Client: The target is an HPt domain-containing protein from Cyclobacteriaceae, possibly just one domain of it: MEKNYTNIDFTKIEEMVEDDVDFRNQLLDAIEIAVEELETTYLKGIENKDSNSIKLARHKIKPTLGLFGLHRLSNILSEGKKIMEEGNFNSCLEGHMEDFKKATNAVLKDVREYRE

The starting nanobody is: EVQLVESGGGLVQPGGSLRLSCAASGVTKDDNFFGWFRQAPGKGREFVATHPGRDSDERTNYADSVKGRFTISRDNAGNSVYLQMNSLRAEDTAVYYCLFVYREDRGEGRYYLYWGQGTQVTVSS

Co-folded model of the target and the binder:
């Protein structure tokens, strides 16, 4: 392996697609969209203090996190869940939101580099 | 707009067979890939089988744990995907989900992941 990717497990993708380049690219597109949609809806839910939207965003991405090994992003979402369950929608979420944005961007960067 | 409905799960004895179906609605004829995945209690969702969409069963792929026992297939109209499960074992007990990777006709032309709600398969004597 020439590159070690830590934000997504591409071996899970390779196992599914083998050498089918079209399938791989379509799946990578779909993963990027899922992560981008999560970023938008999760952050908007926090901004609006909308607990149902936050739960739905978390629930929707959950199969993708587990199947493709998005462990950093999964851990960040779990930490955010604890913060919100124990406290309020307050300024202590700012650090979480920054960490969340970094984690989503790291997944997207790994996908972009993998395509190269 | 795209909706997936799995069916065909149930209780079966070891060595038995089941056929799962996944009906897709809201799709056009440009659908590309289907897959079957499963999630056992306390475990993450894992890959079972993928079908490349158009034209060639030779690009179907299976997890090692199900090779030779499970067969993924698709009807000619493209609206349904099937998983034939033979020689079932207790470790095949899981909720089975279909996955659809589909290009939306909206102006972006991007691929989306669609997951079904799941169907329970229980292999027990």
């Amino acid at each position: 392996m020439e590159k070690n990717y830590t934000n997504i497990d591409f071996t899970k993708i390779e196992e599914m697609v083998e050498d089918d380049v079209d399938f791989r690219n379509q799946l990578l597109d779909a993963i990027e969209i899922a992560v981008e949609e999560l970023e938008t809806t999760y952050l908007k839910g926090i901004e609006n203090k909308d607990s149902n939207s936050i739960k739905l965003a978390r629930h929707k991405i959950k199969p993708t996190l587990g199947l493709f090994g998005l462990h950093r992003l999964s851990n960040i979402l779990s930490e955010g869940k604890k913060i919100m369950e124990e406290g309020n929608f307050n300024s202590c979420l700012e650090g979480h939101m920054e960490d969340f944005k970094k984690a989503t961007n790291a997944v997207l960067k790994d996908v972009r580099e993998y395509r190269e | 707009e795209v909706q997936l409905v799995e069916s065909g799960g149930g209780l079966v004895q070891p060595g038995g067979s089941l056929r799962l179906s996944c009906a897709a609605s809201g799709v056009t004829k440009d659908d590309n890939f289907f897959g079957w995945f499963r999630q056992a209690p306390g475990k993450g969702r894992e890959f079972v089988a993928t079908h490349p969409g158009r034209d060639s069963d030779e690009r179907t792929n299976y997890a090692d744990s199900v090779k030779g026992r499970f067969t993924i297939s698709r009807d000619n109209a493209g609206n349904s995907v099937y998983l034939q499960m033979n020689s079932l074992r207790a470790e095949d007990t899981a909720v089975y989900y279909c996955l659809f990777v589909y290009r939306e006709d909206r102006g972006e032309g991007r691929y989306y992941l669609y997951w079904g709600q799941g169907t329970q398969v229980t292999v027990s004597s």

How does it sit?

Consultant: Every structure and binding verdict here comes from computation rather than experiment. Numbering is sequential along each chain, not by antibody convention.

The nanobody covers a mostly helical site. Its framework residues Phe37, Arg45, Phe47 and Trp115 lie against target Glu15, Met16, Pro63 and Leu67. CDR1 meets target Phe23 and Gln26, CDR2 reaches Met16, Asp20 and Phe23, and CDR3 follows the target helix from Gln26 to Glu36.

Client: The first round is Arg54His, at a CDR2 position without lasting target contact. What happens?

Consultant: It ties with the start, which remains the current lead. Histidine finds no partner either.

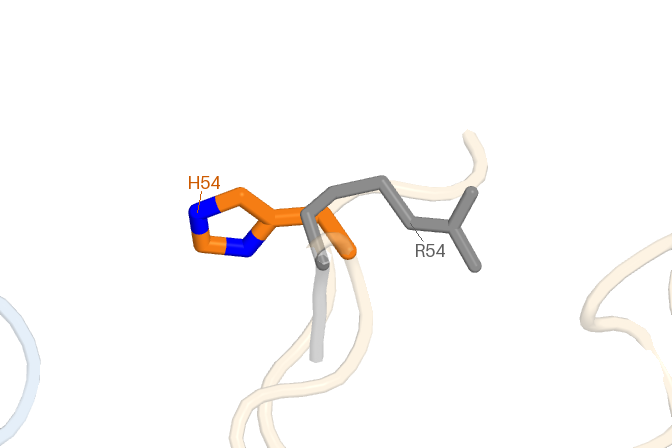
Arg54His has no target residue nearby to draw; close-ups show old side chains gray, new ones orange and target residues blue. Throughout, dashed lines are the polar contacts of just the one model drawn; a bond that most other predictions lack is treated as absent in the text.

Client: What about Asn32Asp + Phe33Arg + Arg110Gly + Tyr112Ala? Asn32 has no steady partner, Phe33 touches target Phe23 and Gln26, and Arg110 and Tyr112 touch target Ile33, with Arg110 also salt-bridging Glu36.

Consultant: The result is level, so nothing is kept. Arg33 retains target Phe23 and pairs with Asp20, perhaps offsetting the contacts that the shortened CDR3 side chains lose.

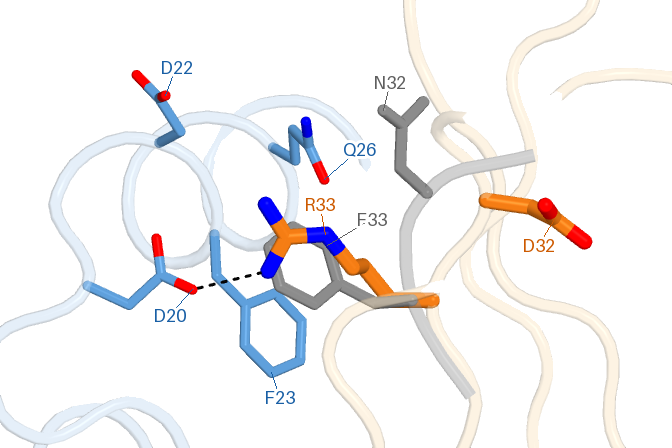
Phe33Arg + Asn32Asp beside target Asp20, Phe23 and Gln26.

Client: And Phe33Leu + Thr50Asn + Arg59Asp + Arg110Lys? In CDR2, Thr50 touches target Met16 and Phe23 and hydrogen-bonds to the Met16 backbone, while Arg59 salt-bridges target Asp20.

Consultant: It underperforms the start badly in silico, with no reliable placement. Asp59 might repel target Asp20, but no edit is isolated.

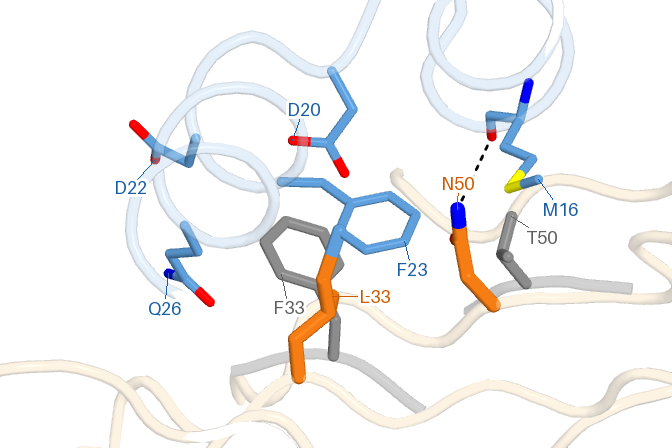
Phe33Leu + Thr50Asn near target Met16 and Phe23.

Client: How about Phe33Ser alone, removing the CDR1 ring that rests on target Phe23 and Gln26?

Consultant: This outperforms the start in silico and becomes the current lead. Ser33 still touches target Phe23 and hydrogen-bonds to Gln26, which loses its bond to binder Tyr111. Binder Pro52 now meets Phe23 too, suggesting that a small polar side chain lets the loops settle closer.

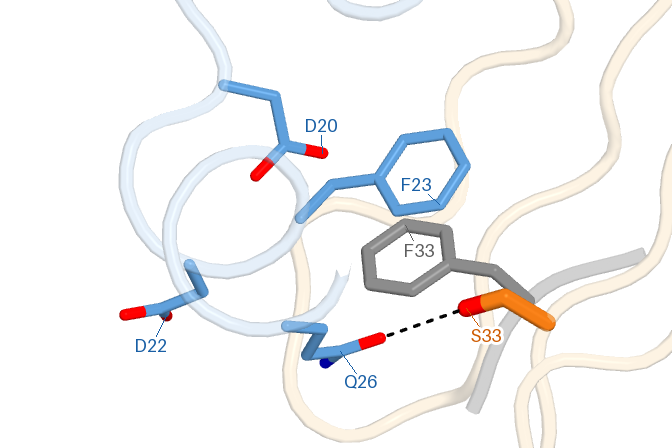
Phe33Ser beside target Phe23 and Gln26.

Client: Next is Ser33Gly + Thr50Ile + Tyr111Leu + Tyr112Phe. Ser33 and Thr50 hydrogen-bond to the target, and the CDR3 tyrosines touch its Gln26 and Ile33 respectively.

Consultant: In silico, it underperforms the current lead. Ile50, Leu111 and Phe112 preserve their packing, and Leu111 adds target Ala30, but Gly33 disengages. Losing both hydrogen bonds may explain the decline.

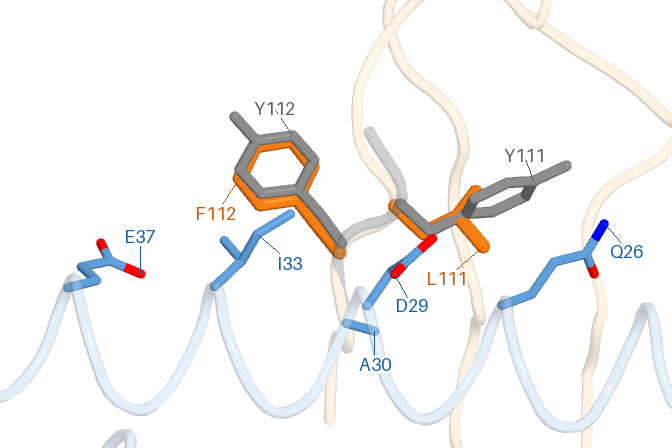
Tyr111Leu + Tyr112Phe near target Gln26, Ala30 and Ile33.

Client: And Thr50Tyr + Ser56His + Tyr111His? Thr50 contacts target Met16 and Phe23, Ser56 has no steady partner, and Tyr111 rests on target Gln26.

Consultant: That also underperforms in silico. His56 stays free and His111 keeps target Gln26, while Tyr50 retains only Phe23. The ring may be too bulky to sit against target Met16.

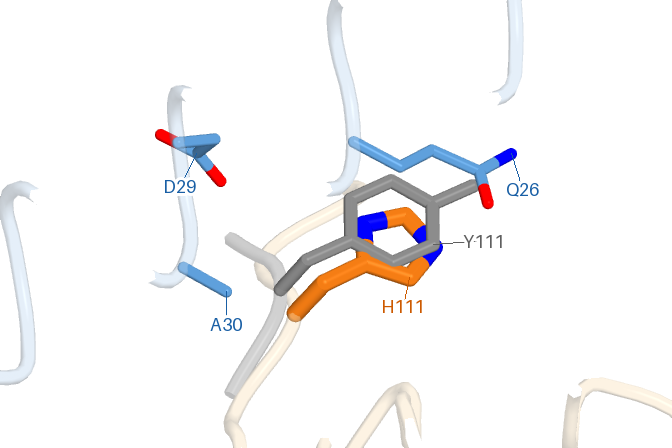
Tyr111His beside target Gln26, Asp29 and Ala30.

Client: What does Tyr112Phe do alone, where tyrosine leans on target Ile33?

Consultant: It makes little difference and is not kept. Phenylalanine makes the same contact, so the hydroxyl seems dispensable.

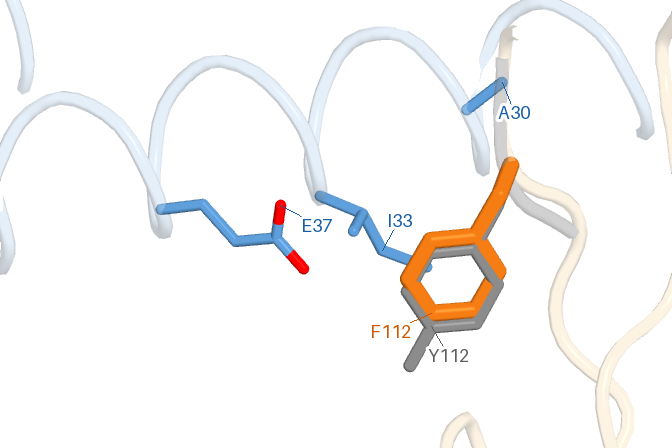
Tyr112Phe beside target Ala30, Ile33 and Glu37.

Client: What of Asp55Asn + Ser56Gly + Asp57Arg, all CDR2 positions without stable target contacts?

Consultant: It matches the current lead, which stays. The replacements remain unengaged, probably explaining why the charge change matters little.

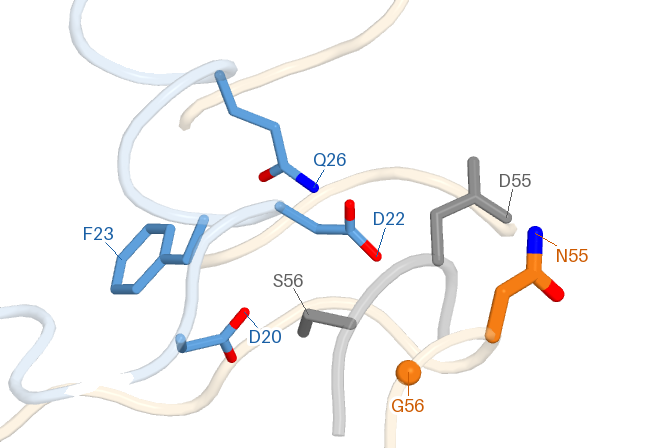
Asp55Asn + Ser56Gly with target Asp20, Asp22 and Phe23.

Client: Then Thr50Arg, at the position touching target Met16 and Phe23?

Consultant: Arginine underperforms threonine in silico. It keeps the backbone hydrogen bond and gains a salt bridge to target Asp20, but stops packing against Met16, and binder Pro52 leaves target Phe23. Crowding plausibly outweighs the new charge pair.

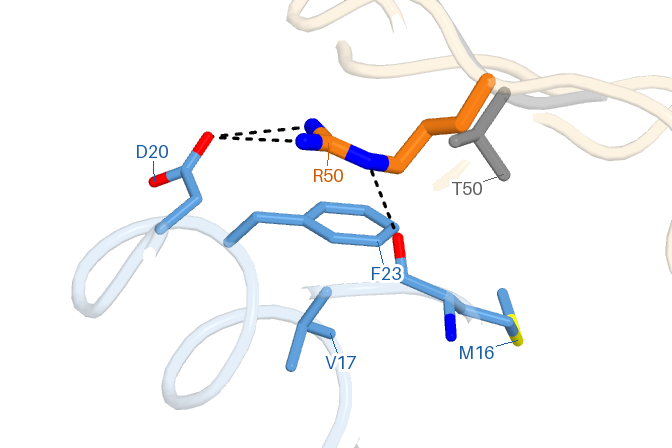
Thr50Arg among target Met16, Asp20 and Phe23.

Client: How does Asp57Glu + Tyr111Phe + Tyr112Phe + Leu113Gln fare? Asp57 is unengaged, while the others touch target Gln26, Ile33 and Ala30 respectively.

Consultant: It underperforms by a wide margin in silico, leaving no trustworthy arrangement to inspect. Tyr112Phe is neutral alone, and polar glutamine at a nonpolar contact is one suspect.

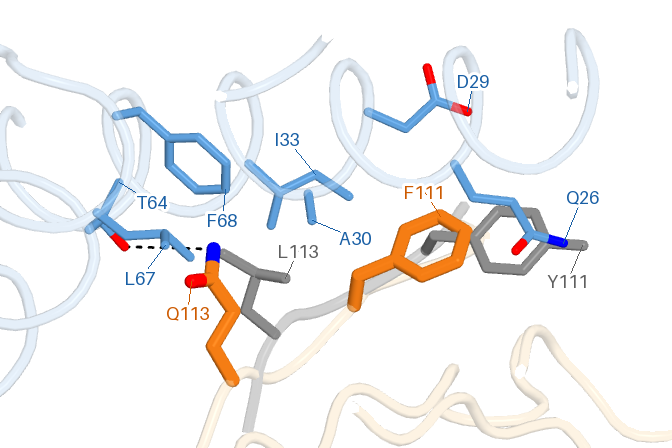
Tyr111Phe + Leu113Gln near target Gln26, Ala30 and Thr64.

Client: And Thr50Val + Arg54His + Tyr111Ser? Thr50 contacts target Met16 and Phe23, Arg54 is free, and Tyr111 touches target Gln26.

Consultant: Together they outperform the current lead in silico, and all carry forward. Val50 touches only target Phe23, while Ser111 meets Gln26 and Ala30. Target Gln26 gains a backbone hydrogen bond with binder Val101 and contact with binder Arg103, and binder Leu113 reaches target Thr64. CDR3 may be seating better, though no single edit earns the credit. Valine is threonine-sized, hinting that size matters more than hydrogen bonding there.

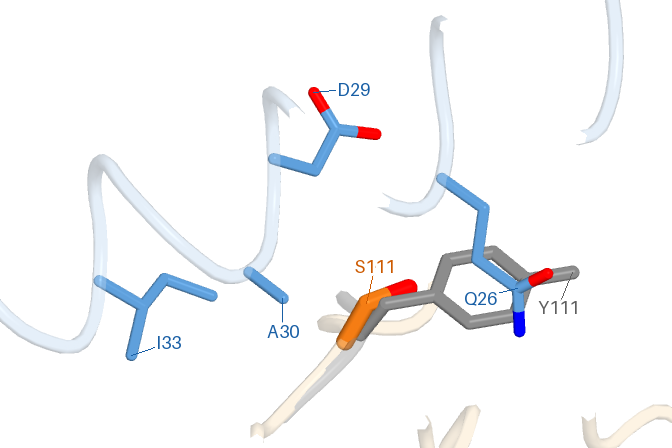
Tyr111Ser beside target Gln26 and Ala30.

Client: Next comes Ser111Lys + Tyr112Glu + Leu113Arg. This stretch covers target Gln26, Ala30, Ile31, Ile33 and Thor64.

Consultant: In silico it severely underperforms the current lead, and its position is uncertain. Burying three charges against a largely nonpolar surface is probably costly.

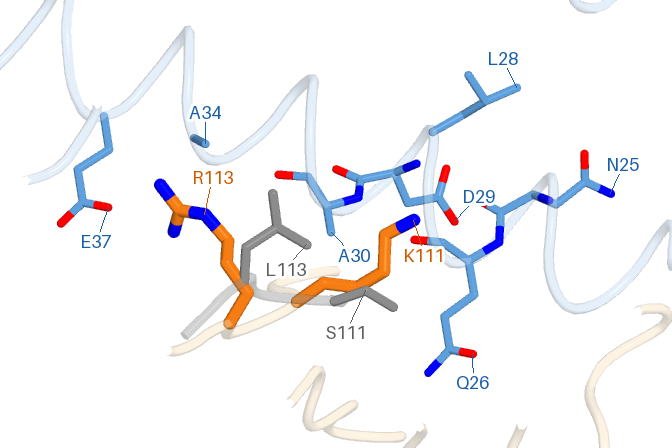
Leu113Arg + Ser111Lys, overlaid on the earlier design's pose, near target Gln26, Asp29 and Ala30.

Client: What about Ser56Gly + Arg59His + Val101Leu + Tyr112Val? Ser56 and Arg59 now just graze target Asp20, Arg59 also brushing Asp19. Val101 bonds to target Gln26, and Tyr112 covers Ile33.

Consultant: This set underperforms heavily in silico. Leu101 touches target Phe23 and Gln26 without the backbone bond, and Val112 loses Ile33. Binder Ser33 loses its hydrogen bond, and binder Leu113 leaves target Ile31 and Thor64. A larger residue at 101 and a smaller one at 112 may unseat the loop.

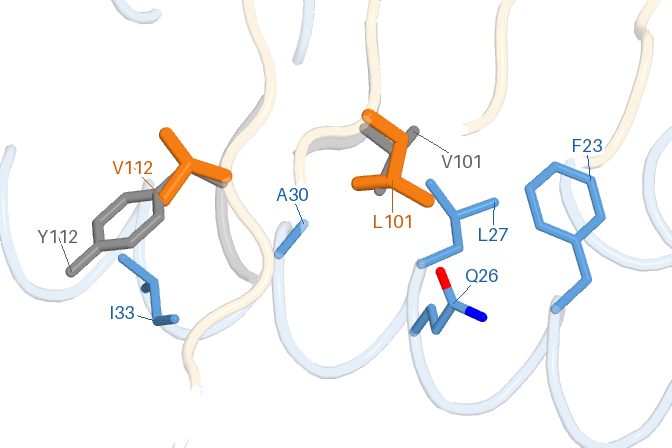
Val101Leu + Tyr112Val near target Phe23, Gln26 and Ile33.

Client: And Asp30Arg + Glu58Ser + Ser111Tyr + Leu113Met? The first two lack steady partners. Ser111 touches target Gln26 and Ala30, and Leu113 touches target Ala30, Ile31 and Thor64.

Consultant: The combination outperforms the current lead in silico and replaces it. Arg30 and Ser58 stay unengaged. Met113 keeps leucine's contacts and adds target Phe68, while Tyr111 bonds backbone to backbone with target Ala30. Binder Arg110 salt-bridges target Glu32 and Glu36, though binder Val101 and Trp115 lose hydrogen bonds. Flexible methionine may fill the nonpolar patch better, but its effect is not isolated.

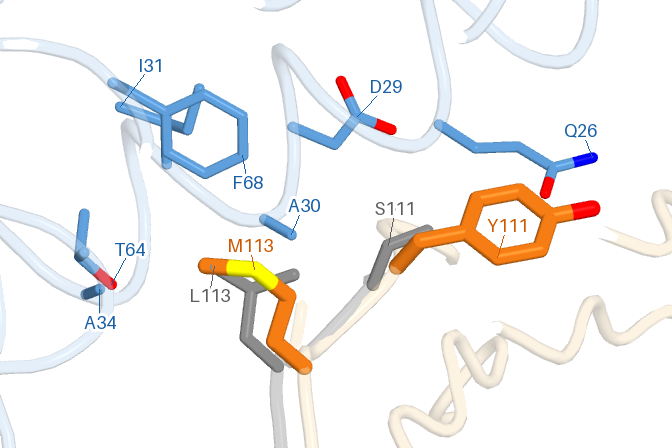
Leu113Met + Ser111Tyr among target Gln26, Ala30, Ile31 and Phe68.

Client: What follows from Gly53Arg + Tyr102Leu + Glu104Leu, at loop positions with no lasting target contact?

Consultant: It is a draw, so the current lead stands. The leucines find no partner. Arg53 pairs with target Asp22 and binder Val50 reaches target Met16, so the contacts do not explain the lack of gain.

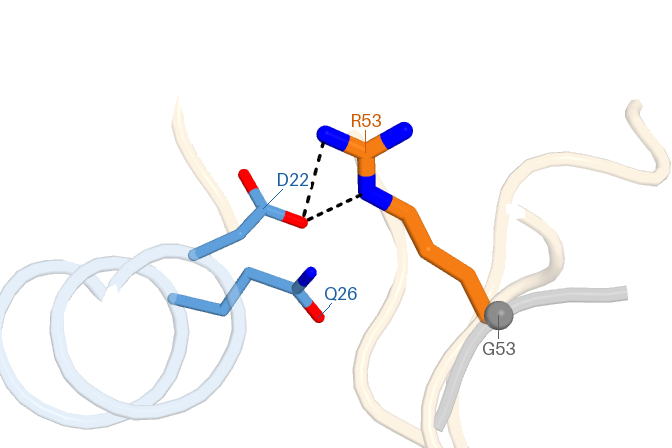
Gly53Arg beside target Asp22 and Gln26.

Client: Which design is best overall?

Consultant: The one carrying Asp30Arg + Phe33Ser + Thr50Val + Arg54His + Glu58Ser + Leu113Met. It far outperforms the start in silico, with moderate confidence in its predicted interface.

Its sequence is: EVQLVESGGGLVQPGGSLRLSCAASGVTKRDNSFGWFRQAPGKGREFVAVHPGHDSDSRTNYADSVKGRFTISRDNAGNSVYLQMNSLRAEDTAVYYCLFVYREDRGEGRYYMYWGQGTQVTVSS

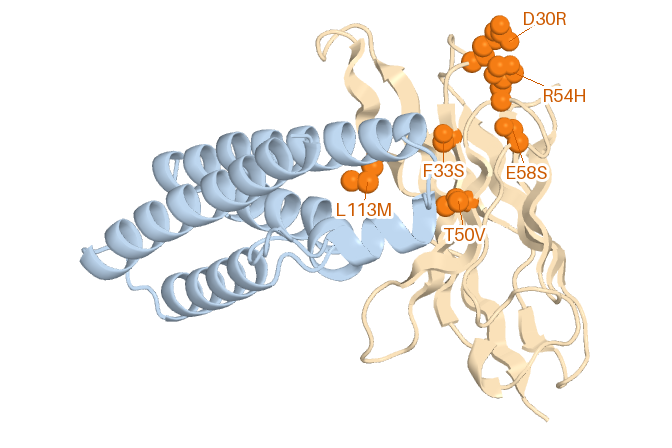
The final complex, with the target pale blue, the binder pale orange and side chains that differ from the start as orange spheres.

Client: What does this target want from a binder?

Consultant: The predictions favor small, polar serine at binder position 33, facing target Phe23 and Gln26, the only gain traced to a single edit. They prefer compact valine or threonine at binder position 50. Combined edits suggest that CDR3 suits valine at 101, tyrosine or serine at 111, an aromatic ring at 112 over target Ile33, and methionine or leucine at 113 against target Ala30 and Ile31.

Around that core, the best design keeps its framework contacts with target Met16, Pro63 and Leu67, while binder Arg59, Arg106 and Arg110 pair with the target's acidic residues. The predictions discourage bulk at binder position 50 and, less certainly, polar or charged residues at 113. An extra salt bridge does not by itself promise better predicted binding.